# Exploring a minibinder's interface, mutant by mutant

The target is the molybdopterin synthase sulfur carrier subunit from Agaricomycotina.

Target sequence: MKPITVLYFASIRTHLGIEQESFPAPSTLSKVKAEIVSRHPDDKTKSILEGCMWSVGDEMADEDEDGDKEIKGGVVVAVIPPVSGG

Starting binder: SMPRRLAKLFRQLIERLKKQLKERRARVKARFGEKGNPEEVARIDRLEAVNRFREEVFEESNVGESVNRAQIDALLEAGPGSSKARLLEALAQ

Computed backbone of the complex, before any changes:
């Protein structure tokens, strides 16, 4: 099963120091977000992620509406902070 | 291709953020009435201004059909206080 690839942009990429990460498939957006927090448990990561927008398979996703929808292997998820800094 | 997919994604991001902020403003009004929540309204206003600035720069640039990750990061890190001319110049490289 191909992994899910998460792409990091802007402040989350800079903070983590990595451009992408692989996650087990199948999954959901909610599980991917939780696993990111599990792998990077610092408070700043949590803070940045709470303000992020997300895309799944080249379409923007809503955490509330799409959080439990299946994400298959080989799918790309983007993590996009809408505002960098203050 | 990835550069074309990123350009499409960035356009979707702009439009999705517009929709989300409109809905968020409506929720603030419904929850707190005419007075609203001034801090939340200010946050919404800042995000709308940033989103409008990004849309303006993106539309004025020659990268609208194809962008790379560095260009996306430059757009995401810029705000309304940023020099539009300098950002357009950087995106043209």
């Amino acid at each position: 099963m191909k992994p899910i690839t998460v792409l990091y942009f802007a402040s989350i990429r800079t903070h983590l120091g990595i451009e992408q990460e692989s996650f087990p498939a199948p999954s959901t957006l909610s599980k991917v977000k939780a696993e990111i927090v599990s792998r990077h448990p610092d408070d700043k990561t949590k803070s940045i992620l709470e303000g992020c927008m997300w895309s799944v398979g080249d379409e923007m996703a809503d955490e509330d509406e799409d959080g439990d929808k299946e994400i298959k292997g080989g799918v790309v998820v983007a993590v996009i902070p809408p505002v960098s800094g203050g | 291709s990835m550069p074309r997919r990123l350009a499409k994604l960035f356009r979707q991001l702009i439009e999705r953020l517009k929709k989300q902020l409109k809905e968020r403003r409506a929720r603030v009004k419904a929850r707190f009435g005419e007075k609203g929540n001034p801090e939340e309204v200010a946050r919404i206003d800042r995000l709308e201004a940033v989103n409008r600035f990004r849309e303006e720069v993106f539309e004025e640039s020659n990268v609208g059909e194809s962008v790379n990750r560095a260009q996306i990061d430059a757009l995401l890190e810029a705000g309304p206080g940023s020099s539009k001319a300098r950002l357009l110049e950087a995106l043209a490289q």

All structures and binding changes described here are computed predictions, not laboratory measurements.

## 1. Q12Y/R69L

In the starting binder, our first reference, Q12 hydrogen-bonds to the backbone of target M60. Binder R69 bonds to the backbone of target Y8 and E19 and rests against F9. What does Q12Y/R69L do?

Result: Predicted affinity is lower, so the reference stays. The mutant's placement is uncertain, but leucine cannot supply arginine's hydrogen bonds, which may contribute.

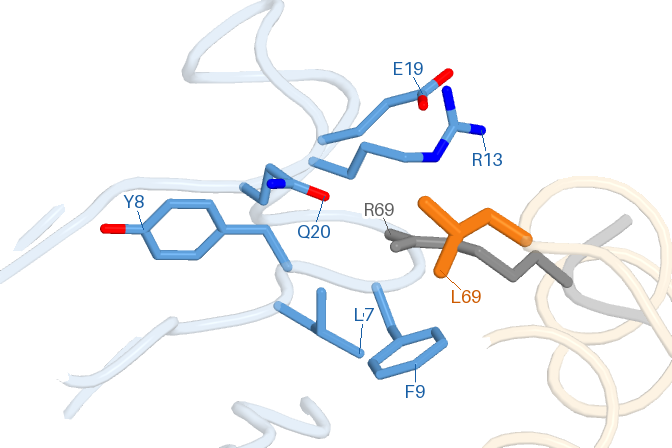
R69L near target Y8, F9 and E19, with the old side chain gray, the new one orange and target residues blue. Throughout, dashed lines are the polar contacts of just the one model drawn; the text follows the consensus of the predictions, so the two can differ.

## 2. E65A/Q71L

Binder E65 and Q71, in helix 3, make no lasting target contact. Does E65A/Q71L matter?

Result: The pair is expected to help and is carried forward. Neither new residue engages the target, though binder R5 gains contact with target V76, and binder K8 and Q12 with target D58. Alanine and leucine may steady the helix.

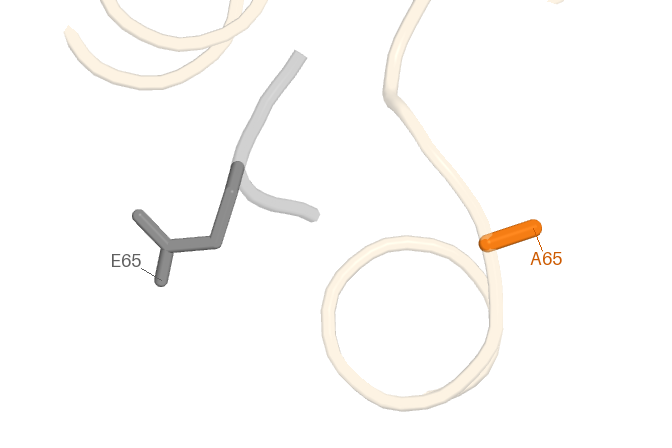
E65A, with the old binder laid onto the new pose and no target residue nearby.

## 3. R54H/L76E/E77K/A78L

Binder L76 nestles against target F9, I80 and V83, and binder E77 against target A10. Binder R54 bonds to the backbone of target S84, which binder A78 grazes. How does R54H/L76E/E77K/A78L fare?

Result: By the model, this mutant is far less likely to bind, and it is dropped. No reliable pose emerges. Placing glutamate against a hydrophobic patch is a plausible cause, though not an isolated one.

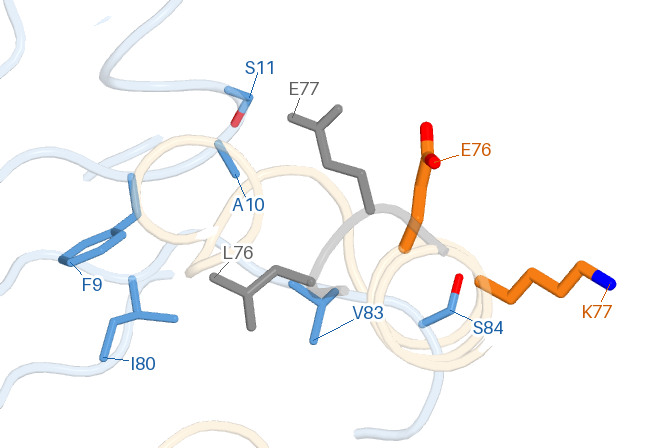
L76E/E77K laid onto the reference pose, near target F9, A10, I80 and V83.

## 4. L17R/R54L/S66E

Binder L17 touches target V83 and G85, binder R54 bonds to the backbone of target S84, and binder S66 has no regular partner. What follows from L17R/R54L/S66E?

Result: Predicted affinity is higher, making this the reference. R17 still touches target V83, while L54 and E66 lack steady contacts. Binder L76 gains contact with target A10 and a backbone hydrogen bond to S84, perhaps offsetting the bond R54 made.

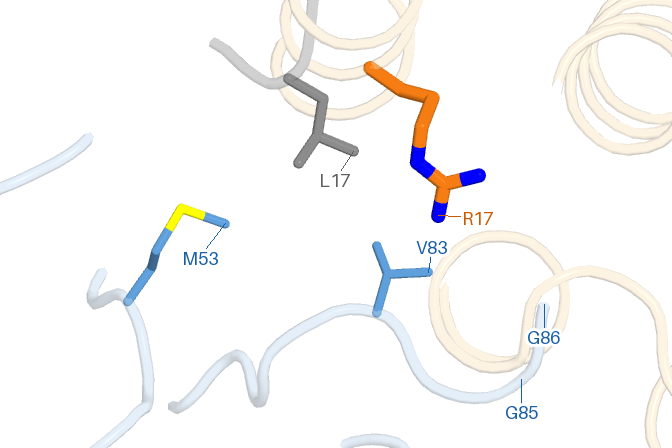
L17R beside target M53, V83, G85 and G86.

## 5. L9Q/D73Y

Binder L9 leans on target F9. Binder D73 forms a salt bridge with target R13 and bonds to the backbone of A10. What happens with L9Q/D73Y?

Result: The pair is predicted to diminish binding sharply and is discarded. The model cannot place it confidently. Either making a hydrophobic contact polar or removing a charge pair could be responsible.

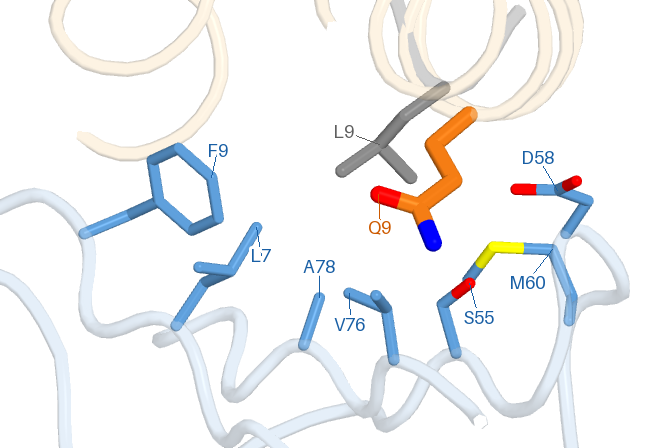
L9Q laid onto the reference pose, near target F9, S55 and M60.

## 6. R16K/L76R

Binder R16 touches target M53, while binder L76 lies against target F9, A10 and I80. How does R16K/L76R compare?

Result: It is far inferior by the score, and the reference stands. Its pose is unresolved. Both charges have now appeared at binder position 76 in poor mutants, suggesting that this site needs a nonpolar side chain.

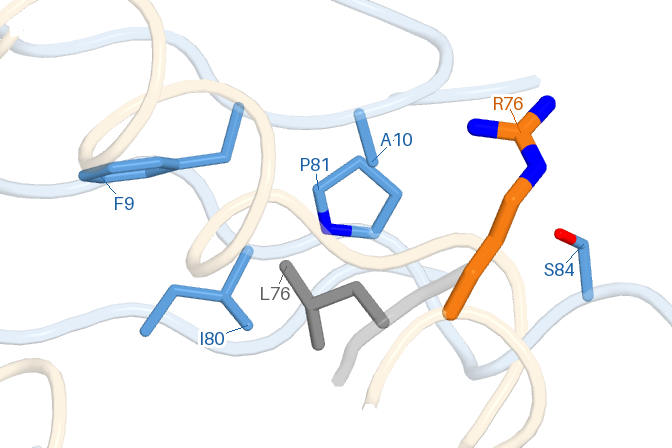
L76R laid onto the reference pose, among target F9, A10 and I80.

## 7. K19R/R31E/P80S/S82A

Binder K19 and R31 in helix 1, P80 in a loop and S82 in helix 4 all lack steady target contacts. What does K19R/R31E/P80S/S82A change?

Result: Predicted affinity is much higher, and the mutant becomes the reference. The new residues also leave the target alone, so contacts do not explain the gain. An effect on the binder's own fold is possible.

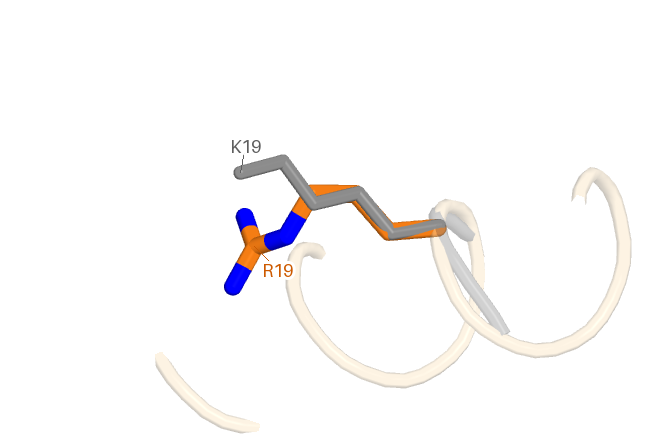
K19R, with no target residue close enough to draw.

## 8. R17Q/A92D

Binder R17 touches target V83 and bonds to the backbone of G86, while binder A92 has no steady partner. What comes of R17Q/A92D?

Result: Predicted affinity is about the same, so the reference is kept. Q17 retains the contact with target V83 but loses the hydrogen bond, which seems to matter little.

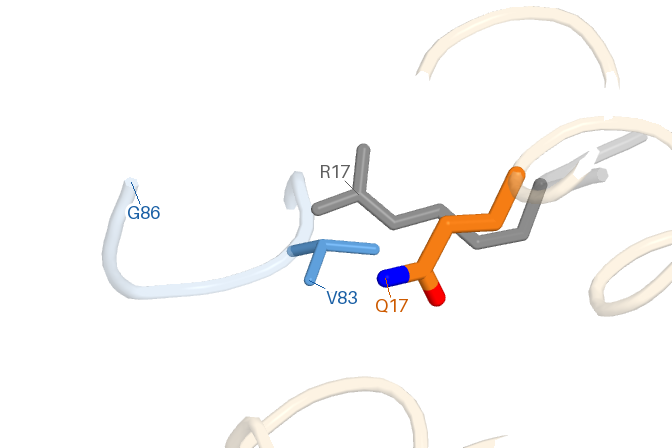
R17Q beside target V83 and G86.

## 9. R5T/E77N/A78G/E89D

Binder R5 pairs with target D58 and touches V76, and binder E77 meets target A10. Binder A78 only brushes the target, and binder E89 has no lasting contact. How does R5T/E77N/A78G/E89D do?

Result: These replacements are expected to hurt and are left behind. T5 keeps target V76 but loses the salt bridge, and N77 only skims target A10. Those losses may outweigh new salt bridges from binder K8 and R86 to target D58 and E19, respectively.

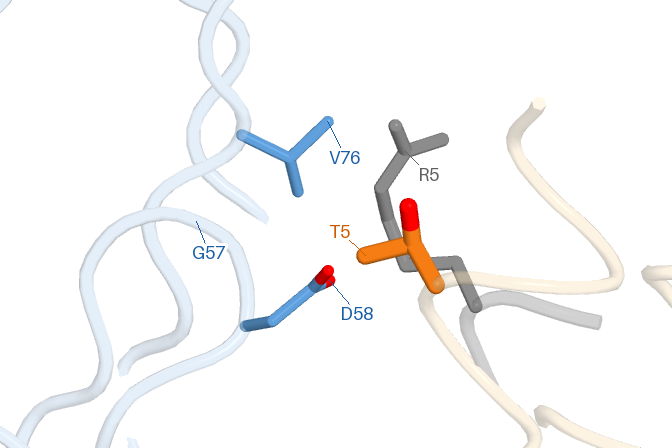
R5T near target G57, D58 and V76.

## 10. R17K/L75K

Binder R17 contacts target V83 and G86, while binder L75, in helix 3, just reaches target V83. What is the effect of R17K/L75K?

Result: Binding is far less likely, by the model, and the reference holds. There is no dependable pose. Since position 17 tolerates glutamine, suspicion falls on L75K, which may disturb the binder's own packing.

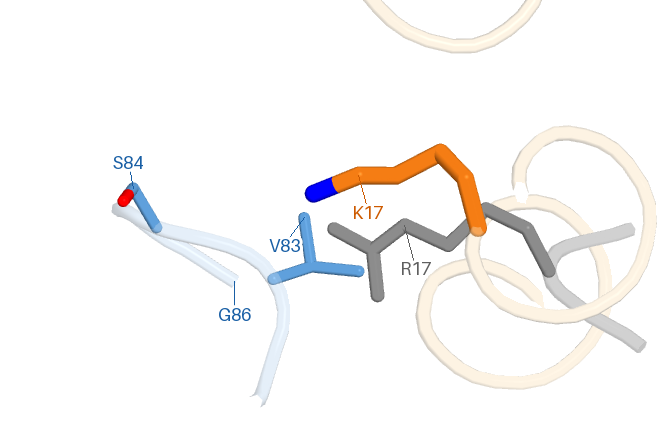
R17K laid onto the reference pose, near target V83, S84 and G86.

## 11. Q12S/L13A/E77P

Binder Q12 bonds to the backbone of target D58, binder L13 covers target M60 and I80, and binder E77 touches target A10. Where does Q12S/L13A/E77P lead?

Result: Predicted affinity is much lower, and the mutant is set aside. Its placement is unclear. Alanine offers less hydrophobic surface and proline may distort helix 3, but their effects cannot be separated.

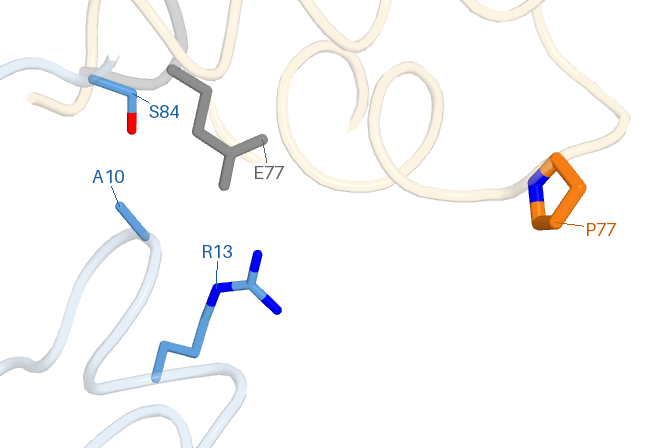
E77P laid onto the reference pose, near target A10, R13 and S84.

## 12. L13I/R69F/E77A

Binder R69 touches target F9 and holds E19 through a salt bridge and a backbone hydrogen bond. Binder L13 meets target M60 and I80, and binder E77 meets target A10. What about L13I/R69F/E77A?

Result: By the score it is far inferior, and it is not kept. No trustworthy pose appears. Phenylalanine cannot reproduce arginine's polar bonds, and isoleucine may suit helix 1 less well than leucine.

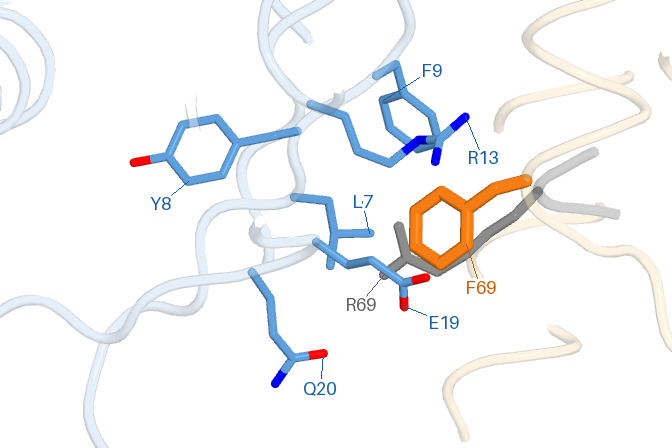
R69F near target F9, E19 and Q20.

## 13. R17A/L47M

Binder R17 contacts target V83 and G86, and binder L47, in helix 2, grazes target G86. Does R17A/L47M shift the prediction?

Result: The model finds binding about equally likely, so the reference remains. A17 has no steady contact, and M47 only brushes target V83, S84 and G85. The arginine again appears dispensable.

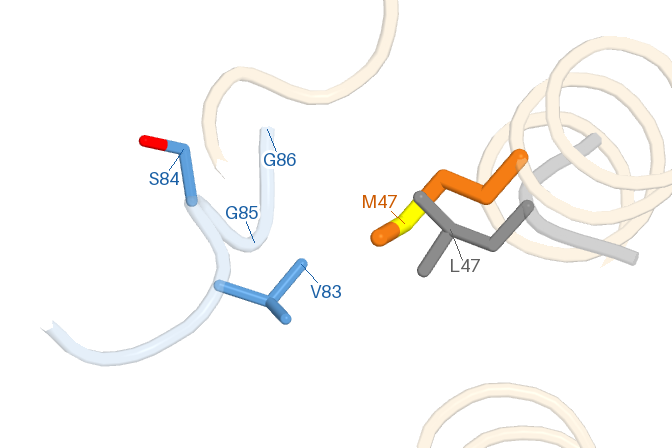
L47M beside target V83, S84, G85 and G86.

## 14. E59R/R69P

Binder E59, in helix 2, has no regular target partner, whereas binder R69 engages target F9 and E19. How does E59R/R69P turn out?

Result: The pair is expected to hurt greatly and is rejected. The pose is uncertain. Proline removes the charge that pairs with target E19 and probably strains helix 3.

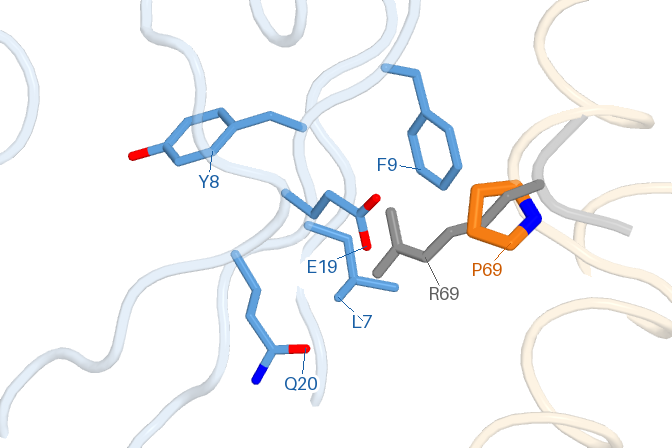
R69P near target Y8, F9 and E19.

## 15. G81P/K84L

Binder G81 and K84 lie early in helix 4, without lasting target contacts. What does G81P/K84L bring?

Result: It is predicted to boost binding and becomes the reference. Neither new residue engages the target, but binder R69 gains a hydrogen bond to target Q20. Proline often suits the start of a helix and may stiffen this one.

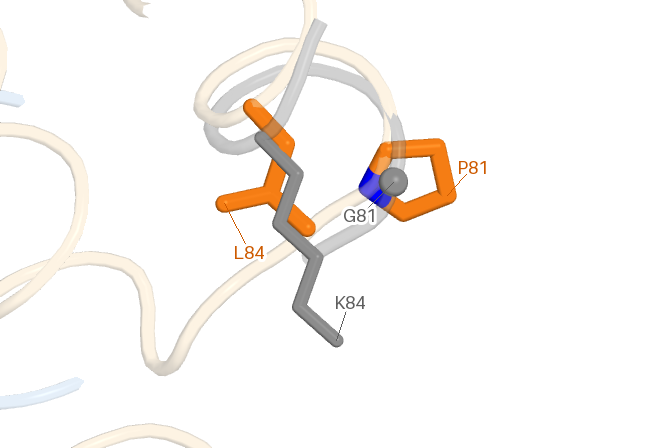
G81P/K84L, with no target residue near enough to show.

## 16. R69K/I72V/L76G/R86I

Binder R69 bonds to target E19 and Q20. Binder I72 and L76 share target F9, and binder R86 sits near the like charge of target R13. How does R69K/I72V/L76G/R86I perform?

Result: Predicted affinity is far lower, leaving the reference in place. The model settles on no convincing pose. Trimming the side chains around target F9 probably costs more than any relief of charge repulsion returns.

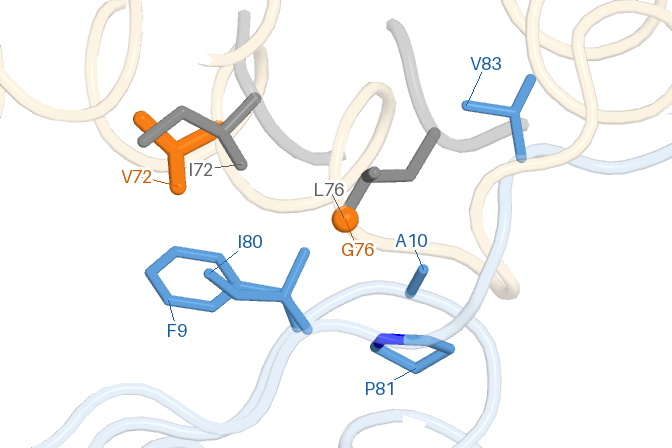
I72V/L76G laid onto the reference pose, near target F9, A10 and I80.

## 17. R24K/L76Y

Binder R24 grazes target G86, while binder L76 sits against target F9, A10 and I80. What does the model make of R24K/L76Y?

Result: It is predicted to diminish binding greatly and is not adopted. K24 still grazes target G86. Y76 keeps target I80 and the S84 backbone bond but trades F9 and A10 for M53 and V83, suggesting that the ring fits poorly where leucine sits.

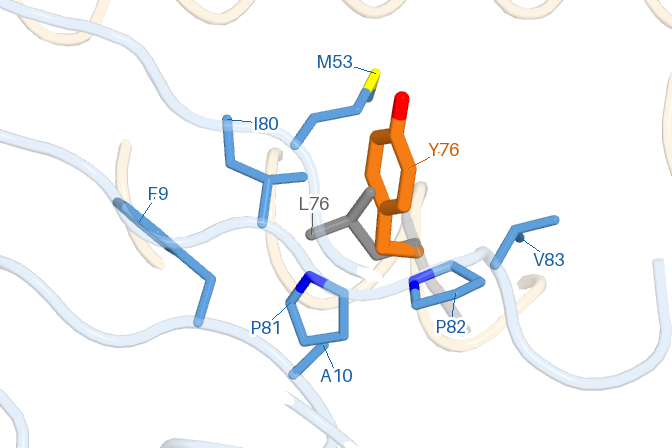
L76Y among target F9, A10, M53, I80 and V83.

## What this target wants

The best design is mutant 15, far superior to the start by the score. It carries E65A/Q71L, L17R/R54L/S66E, K19R/R31E/P80S/S82A and G81P/K84L.

Final sequence: SMPRRLAKLFRQLIERRKRQLKERRARVKAEFGEKGNPEEVARIDRLEAVNRFLEEVFEESNVGAEVNRALIDALLEAGSPASLARLLEALAQ

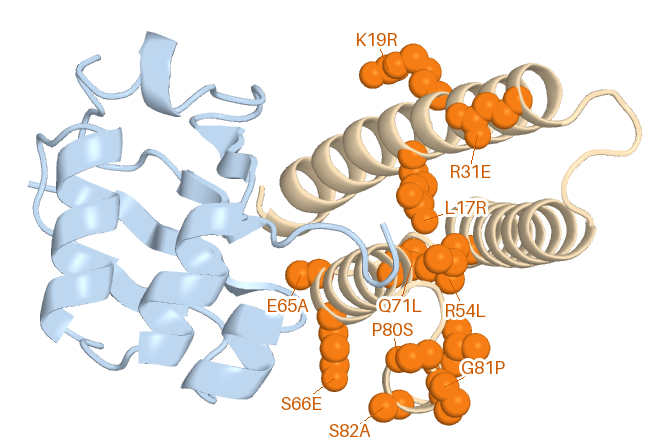
The final complex, with the target pale blue, the binder pale orange and side chains that differ from the start as orange spheres.

The predictions favor a hydrophobic center built from helices 1 and 3. Binder L6, L9, I72 and L76 surround target F9, while binder L9, L13 and L76 cover target I80. Leucine looks best at position 76, where mutants carrying a charge, glycine or tyrosine all fare far worse.

Around that center, they favor complementary charges: binder R5 with target D58, binder K8 with target E59, binder R69 with target E19, and binder D73 with target R13. Every mutant combines replacements, so these individual roles are inferred.

Binder position 17 appears tolerant, and the predicted gains mostly accompany replacements outside the interface. The model therefore favors tuning the supporting scaffold while avoiding polar or smaller side chains in the hydrophobic center, loss of the salt bridges, a charge at binder position 75, and proline within helix 3.